# A nanobody against a HigA antitoxin

Let's begin with a phenylalanine. It sits on a helix of our target, a HigA family addiction module antitoxin from an unclassified Terasakiella, and our nanobody gathers its CDR2 loop around the ring.

Here is the target, possibly one domain of the full protein: MTQDIIRREDLHKIDFSDICDGGTLVPVHPGEIILEDFLKPLDMTPYRLAKELHVPVNRMTAIVNGERAVTVDTGMRLSKFFGTTVEFWLRLQNAYDMSVTKVDLSKITPCNETAIQ

And here is the starting nanobody: QVQLQESGGGLVQAGESLRLSCAASGGTSRINLMGWFRQAPGKEREFVASIFRSGVADYAMDFVKGRFTISRDNSKNTLYLQMNSLKPEDTAVYYCAAARAALNILSEEGYNYWGQGTQVTVSS

Co-folded model of the target and the binder:
């Protein structure tokens, strides 16, 4: 029953330290990925990318500078232009948001524990 | 000159796991993107997964989601594909691929360098 759960729990069998330079995966803003992994190797500017995606230049520069999120709209344009899945861009943004979002959860009691003394 | 050498293929029974490796060597250019493709007999080569130096990965279609995990060790210039819960339809030659730039990463034309392939056969 629980053995058919080969999802996030089974990812512990894969040592993620092998996929980064020091033993942990460090989430970065999607803009850094756009700049370092896509634009620089192609010798392409954020200005030209904005023109190719038909979005305002200031939106693209804000994304690359880490000041603005990649929305679904922008992710779809990026996926078409670079030939990625749309999910690729949205996962990058979600991972970044999770890494920087801080919430005090101490006053929230899990539903299944409120009936236990 | 960039060279890619796959290993870890073989014959396994359905439901078992296999880990493929791809060692990269040579070349003065930074390899930005590495990935796995596969080709079943009589079929075209199809995208499986790719991963950037940063560890960010993209995966083909939902049917491989959750069963396959791509990873890389930048210090060893080695790419991995962990394949769990293998099915007979996963039988194929698996190819390691690499690119300097991330363009058309879901298709074979986006990759500049290729290994010779390693056979994975899953018996029912």
């Amino acid at each position: 029953m629980t053995q058919d759960i080969i999802r996030r729990e089974d990812l512990h069998k894969i040592d993620f330290s092998d996929i980064c330079d020091g033993g942990t995966l460090v989430p970065v803003h999607p803009g850094e990925i756009i700049l370092e992994d896509f634009l620089k190797p192609l010798d392409m500017t954020p200005y030209r990318l904005a023109k190719e995606l038909h979005v305002p230049v200031n939106r693209m520069t804000a994304i690359v500078n880490g000041e603005r999120a990649v929305t679904v709209d922008t992710g779809m344009r990026l996926s078409k232009f670079f030939g990625t899945t749309v999910e690729f861009w949205l996962r990058l943004q979600n991972a970044y948001d999770m890494s920087v979002t801080k919430v005090d959860l101490s006053k929230i009691t899990p539903c299944n524990e409120t009936a236990i003394q | 000159q960039v060279q890619l050498q796959e290993s870890g293929g073989g014959l396994v029974q359905a439901g078992e796991s296999l880990r493929l490796s791809c060692a990269a060597s040579g070349g003065t250019s930074r390899i930005n993107l590495m990935g796995w493709f596969r080709q079943a007999p009589g079929k075209e080569r199809e995208f499986v997964a790719s991963i950037f130096r940063s560890g960010v990965a993209d995966y083909a279609m939902d049917f491989v989601k959750g069963r396959f995990t791509i990873s890389r060790d930048n210090s060893k210039n080695t790419l991995y594909l962990q394949m769990n819960s293998l099915k007979p339809e996963d039988t194929a030659v698996y190819y390691c691929a690499a690119a300097r730039a991330a363009l058309n990463i879901l298709s074979e034309e986006g990759y500049n360098y290729w290994g010779q392939g390693t056979q994975v056969t899953v018996s029912s």

The structures are modelled, so take every effect on binding as a prediction rather than a measurement. Numbering runs sequentially along each chain, without an antibody scheme.

That ring is the target's Phe88, and the binder's Phe52, Val56 and Asp58 all lean on it. Nearby, CDR3 covers the target's Phe38, Pro41 and Leu42, then forms backbone-to-backbone hydrogen bonds with Phe82 and Gly83. In each round, a script applies a few swaps to the current lead.

## The aromatic patch and its neighbours

If the binder undergoes F52P, A101K and L103R, its complex is predicted to form far less readily. The binder's Phe52 normally lies against the target's Asp37, Phe38 and Phe88, Ala101 against Pro41 and Leu42, and Leu103 against Phe82. The variant has no reliable pose, but removing a ring and bringing charges to this oily surface could both be costly.

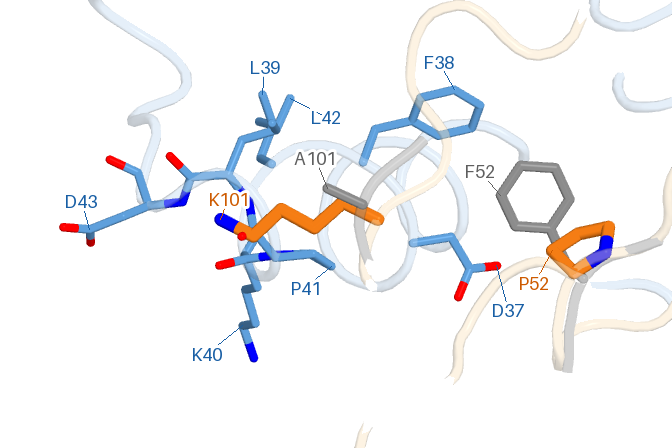
A101K and F52P on the earlier pose, with old side chains gray, new ones orange, and target residues, including Asp37, Phe38 and Leu42, blue. Here and below, any dashes link polar atoms that lie close in one sampled model; the discussion ignores those that don't recur across predictions.

Within the binder, F52Y, A102K and L106S together sharply decrease predicted affinity. Again the variant cannot be placed with confidence. In the lead, little Ala102 rests on the target's Phe38, where lysine may not fit, although the added hydroxyl at 52 or the loss of Leu106's packing could also matter.

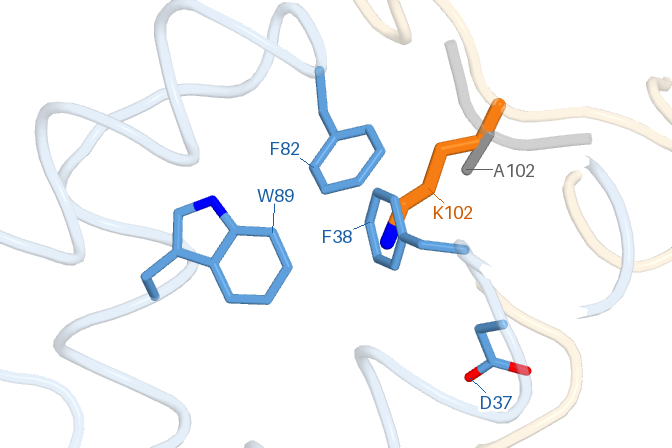
A102K laid onto the earlier pose, near the target's Phe38, Phe82 and Trp89.

For G55L with L106F, the computed binding outlook is negative. The binder's Gly55 only grazes the target's Leu25, while Leu106 lies along the loop from Gly83 to Thr85. Both swaps add bulk, and losing glycine may strain CDR2, but we have no trustworthy pose to check.

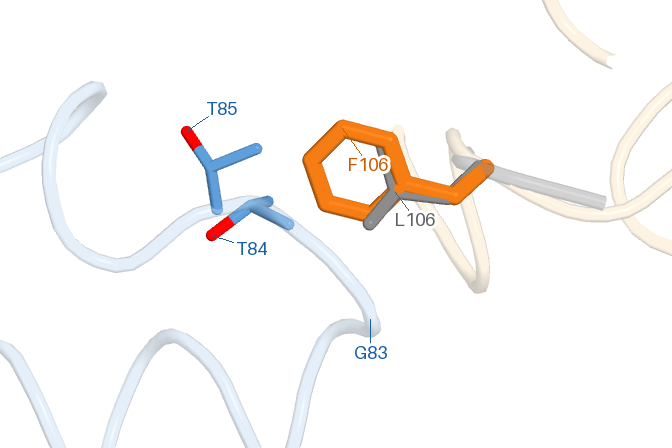
L106F laid onto the earlier pose, beside the target's Gly83, Thr84 and Thr85.

Set F52L and A101P against the current lead, and the variant roughly matches it in predicted binding. The pose shifts: Leu52 keeps the target's Asp37 and Phe38 but misses Phe88, and Pro101 keeps Leu42 but misses Pro41. Leucine seems to supply enough hydrophobic surface here. With no gain, we stay with the starting design.

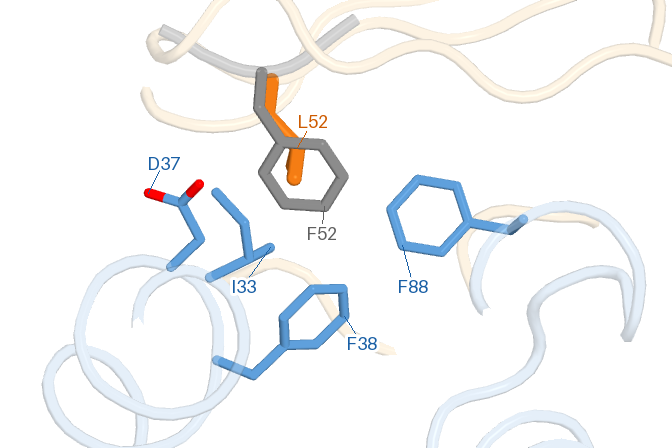
F52L among the target's Ile33, Asp37, Phe38 and Phe88.

Following R30S and A101K, modelled binding is enhanced, and this variant becomes the current lead. Position 30, in CDR1, has no lasting target contact before or after. Lys101, in a shifted pose, touches the target's Leu42 and lets go of Pro41. Lysine's hydrocarbon stem can pack while its charge stays in water, but these contacts don't explain the gain, and neither swap can claim it alone.

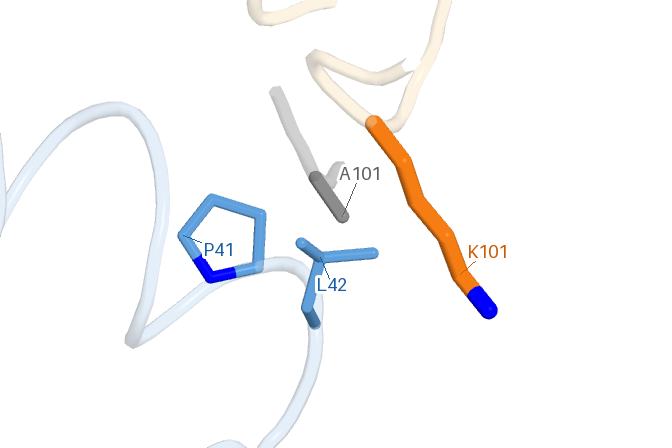
A101K beside the target's Pro41 and Leu42.

For the variant with F52H and L106M, binding is expected to deteriorate badly, so the lead stands. No dependable pose emerges. Histidine is more polar than phenylalanine and may be a poor partner for the target's Phe38 and Phe88. Methionine for leucine looks milder, though this round cannot separate the two.

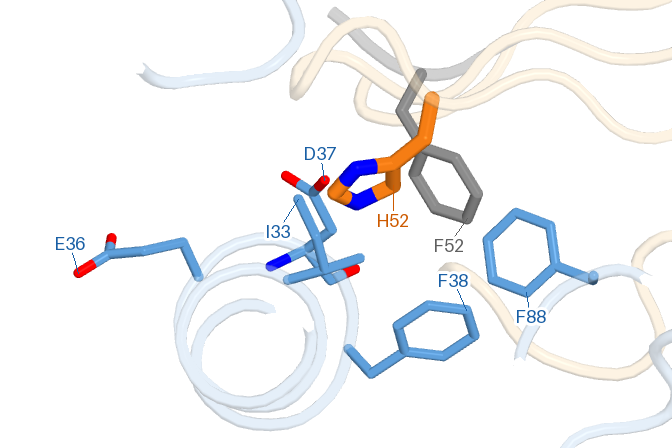
F52H laid onto the earlier pose, near the target's Asp37, Phe38 and Phe88.

## The target loop and the helix beyond it

If the binder takes on D58R and N104P, the complex is predicted to form much less readily. In the lead, Asp58 hydrogen-bonds to both the backbone and side chain of the target's Thr85, and Asn104 pairs its backbone with that of Phe82. Arginine cannot accept hydrogen bonds as aspartate does, and proline constrains the backbone and lacks an amide hydrogen. Either could explain why this variant finds no convincing pose.

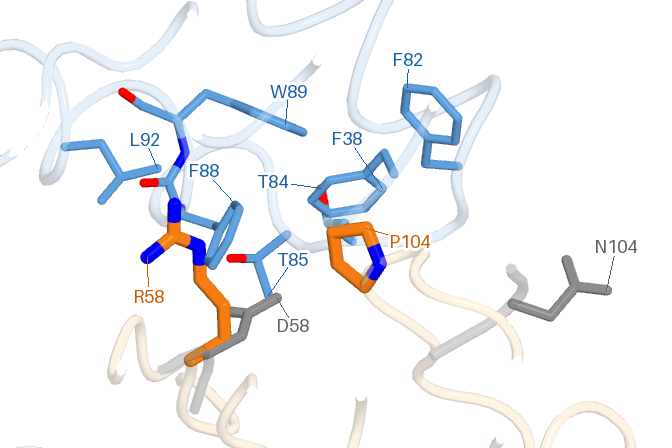
D58R and N104P laid onto the earlier pose, near the target's Phe82, Thr85 and Phe88.

Within CDR3, R100Y and I105V greatly increase predicted affinity, and we carry both forward. Tyr100 only brushes the target's Pro41, as arginine did. Val105 keeps isoleucine's contact with Thr84 and its backbone bond to Gly83, and adds a backbone bond to Phe82. As the pose shifts, the binder's Leu103 also reaches Leu42. Perhaps the smaller valine lets the backbones settle closer, though tyrosine may contribute.

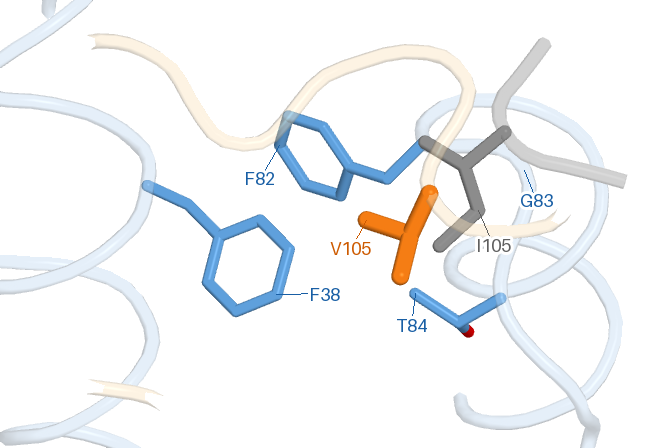
I105V with the target's Phe38, Phe82, Gly83 and Thr84.

With V56L and L106N, the predicted outlook is unfavorable, and we keep the lead. Leu56 retains valine's contacts with the target's Ile33, Phe88 and Leu92 and adds Ile19 as the pose moves. Asn106 gains a hydrogen bond to the backbone of Gly83 but gives up leucine's packing along that loop. So new contacts need not help: the lost packing, or the extra bulk at 56, may outweigh them.

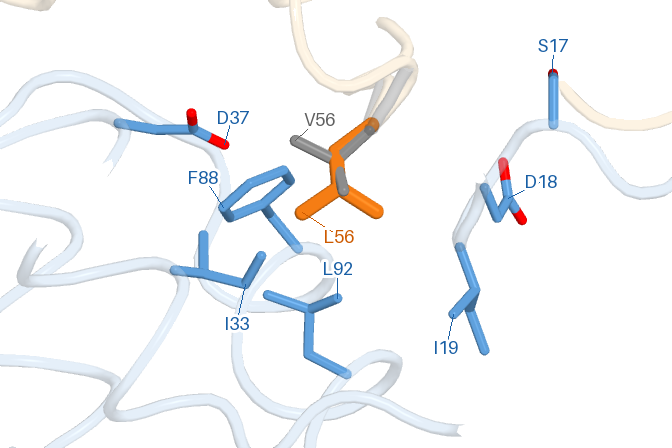
V56L, with the old binder laid onto the new pose, near the target's Ile19, Ile33, Phe88 and Leu92.

Compare S30R, N104G and V105I with the current lead, and the variant falls far short in computed binding. Arg30 makes no steady contact, and Gly104 preserves its backbone bond to the target's Phe82. Ile105, however, loses its own bond to Phe82. That fits a preference for valine, although glycine could also loosen the loop.

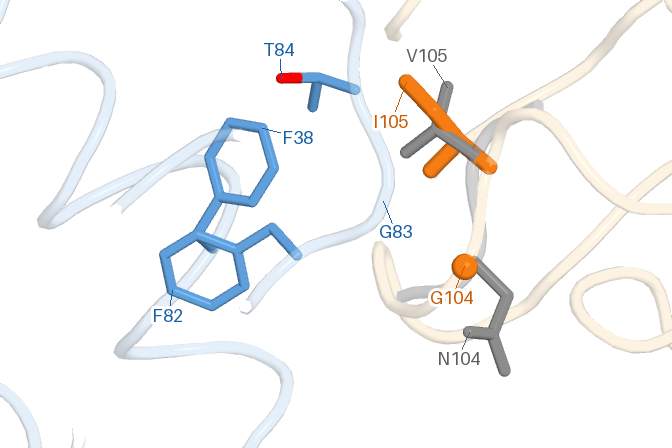
V105I and N104G beside the target's Phe82, Gly83 and Thr84.

Following V56A, L106M and E108V, predicted binding strengthens, and all three swaps enter the lead. Ala56 still touches the target's Ile33 and Phe88 but no longer Leu92. Met106 reproduces leucine's contacts from Gly83 to Thr85, and position 108 has no stable contact either way. The binder's Asp58 even loses a salt bridge that the previous lead made to Arg91. The contacts leave this gain unexplained.

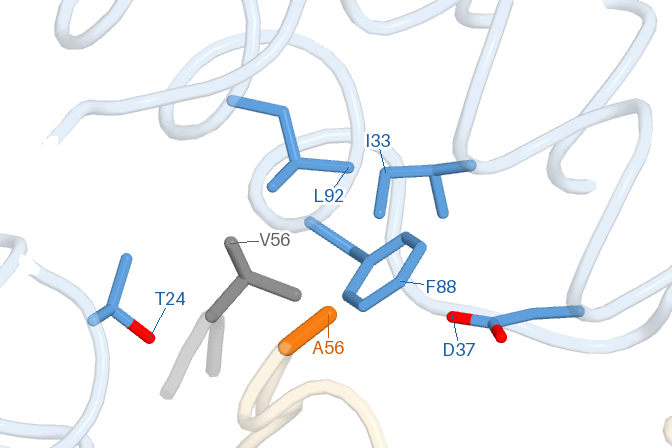
V56A among the target's Ile33, Phe88 and Leu92.

## The surface from Asp37 to Arg91

For the F52L, Y59D and L103E variant, modelled binding stays about the same, and the lead is unchanged. Leu52 again loses the target's Phe88, while Asp59, like tyrosine, only skims Thr85 and Arg91. The pose shifts, and Glu103 trades Phe82 for Leu42. The binder's Asn104 loses its backbone bond to Phe82 while Asp58 regains the salt bridge, so gains and losses may cancel.

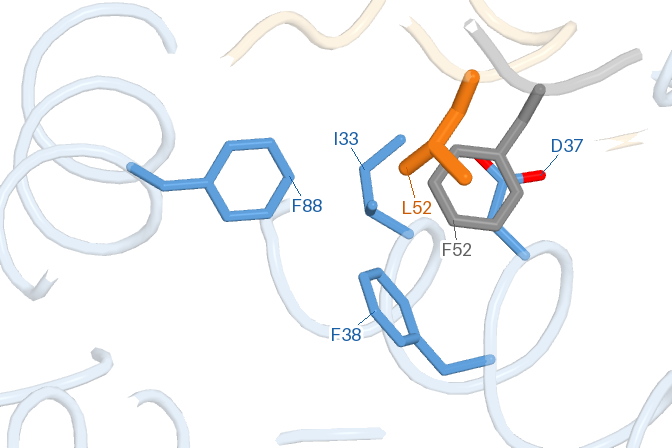
F52L with the target's Ile33, Asp37, Phe38 and Phe88.

If the binder undergoes F52A and S54N, we expect the complex to form less readily. Asn54 hydrogen-bonds to the target's Asp37 just as serine does, and the Asp58 salt bridge returns in a shifted pose. But Ala52 reaches only Asp37, abandoning both Phe38 and Phe88. That lost hydrophobic contact is the likelier cause, and we keep neither swap.

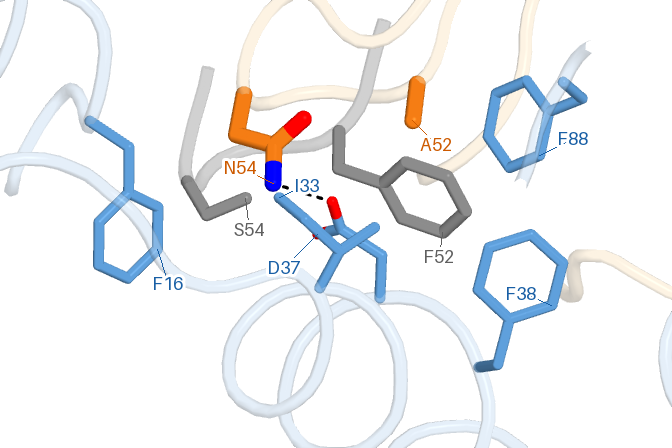
S54N and F52A near the target's Asp37, Phe38 and Phe88.

Within the binder, D58E and V105W lower predicted affinity by a wide margin, leaving no credible pose. Glutamate keeps the charge but may overshoot the hydrogen bonds to the target's Thr85. Tryptophan, far larger than valine, could pry the backbone away from Phe82 and Gly83. We can't apportion the damage.

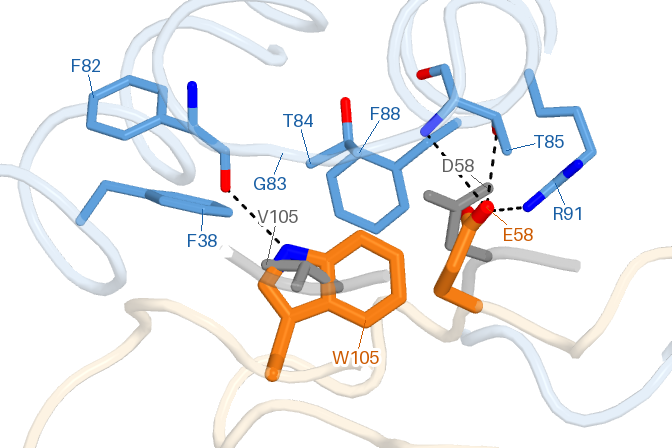
D58E and V105W laid onto the earlier pose, near the target's Phe82, Gly83, Thr85 and Arg91.

For A57S with Y59F, the computed outlook is about neutral, and the lead holds. Ser57 keeps alanine's hydrogen bond to the target's Arg91, which makes sense for a bond made through the binder's backbone. Phe59 now rests against Arg91, and Asp58 recovers its salt bridge, yet these additions bring no clear benefit.

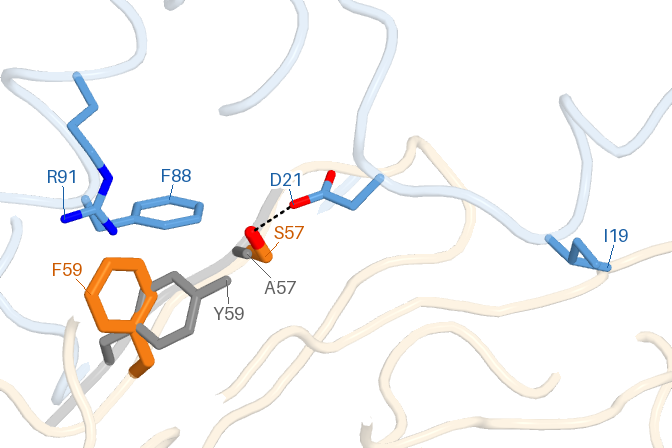
A57S and Y59F near the target's Ile19, Asp21, Phe88 and Arg91.

## The whole interface

The best design carries R30S, V56A, R100Y, A101K, I105V, L106M and E108V. Its interface is confidently modelled, and it is predicted to bind far better than the start.

Here is its sequence: QVQLQESGGGLVQAGESLRLSCAASGGTSSINLMGWFRQAPGKEREFVASIFRSGAADYAMDFVKGRFTISRDNSKNTLYLQMNSLKPEDTAVYYCAAAYKALNVMSVEGYNYWGQGTQVTVSS

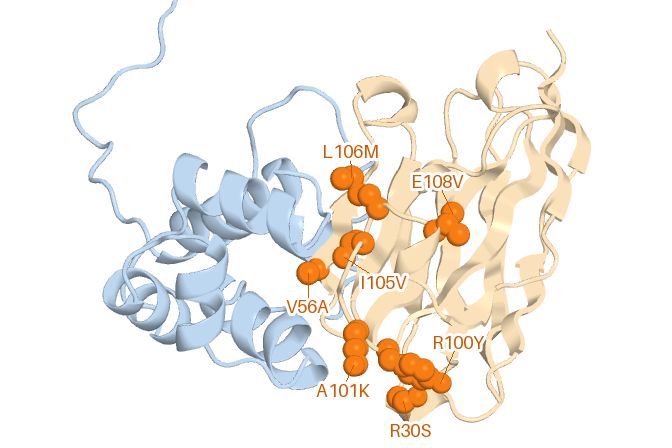
The final complex, with the target pale blue, the binder pale orange and side chains that differ from the start as orange spheres.

So what does this target want? In CDR2, the predictions favor a substantial hydrophobic side chain at 52, facing the target's Phe38 and Phe88. Phenylalanine reaches both, and leucine appears tolerated. They also favor keeping Asp58 against the target's Thr85, with a small residue sufficing at 56. The binder's Asn32 and Ser54 hydrogen-bond to Asp37, and Ala57 to Arg91, while a salt bridge to Arg91 looks optional.

In CDR3, they favor backbone pairing of positions 104 to 106 with the target's Phe82 and Gly83, using asparagine at 104, compact valine at 105, and methionine or leucine at 106. The binder's Lys101, Ala102 and Leu103 cover Leu42, Phe38 and Phe82 respectively.

They disfavor variants with tiny or more polar residues at 52, longer ones at 58, lysine at 102, proline or glycine at 104, extra bulk at 105, or polar or aromatic residues at 106. Every swap comes in company, so each preference is an inference, but together they suggest covering the target's aromatic rings while leaving the two backbones room to meet.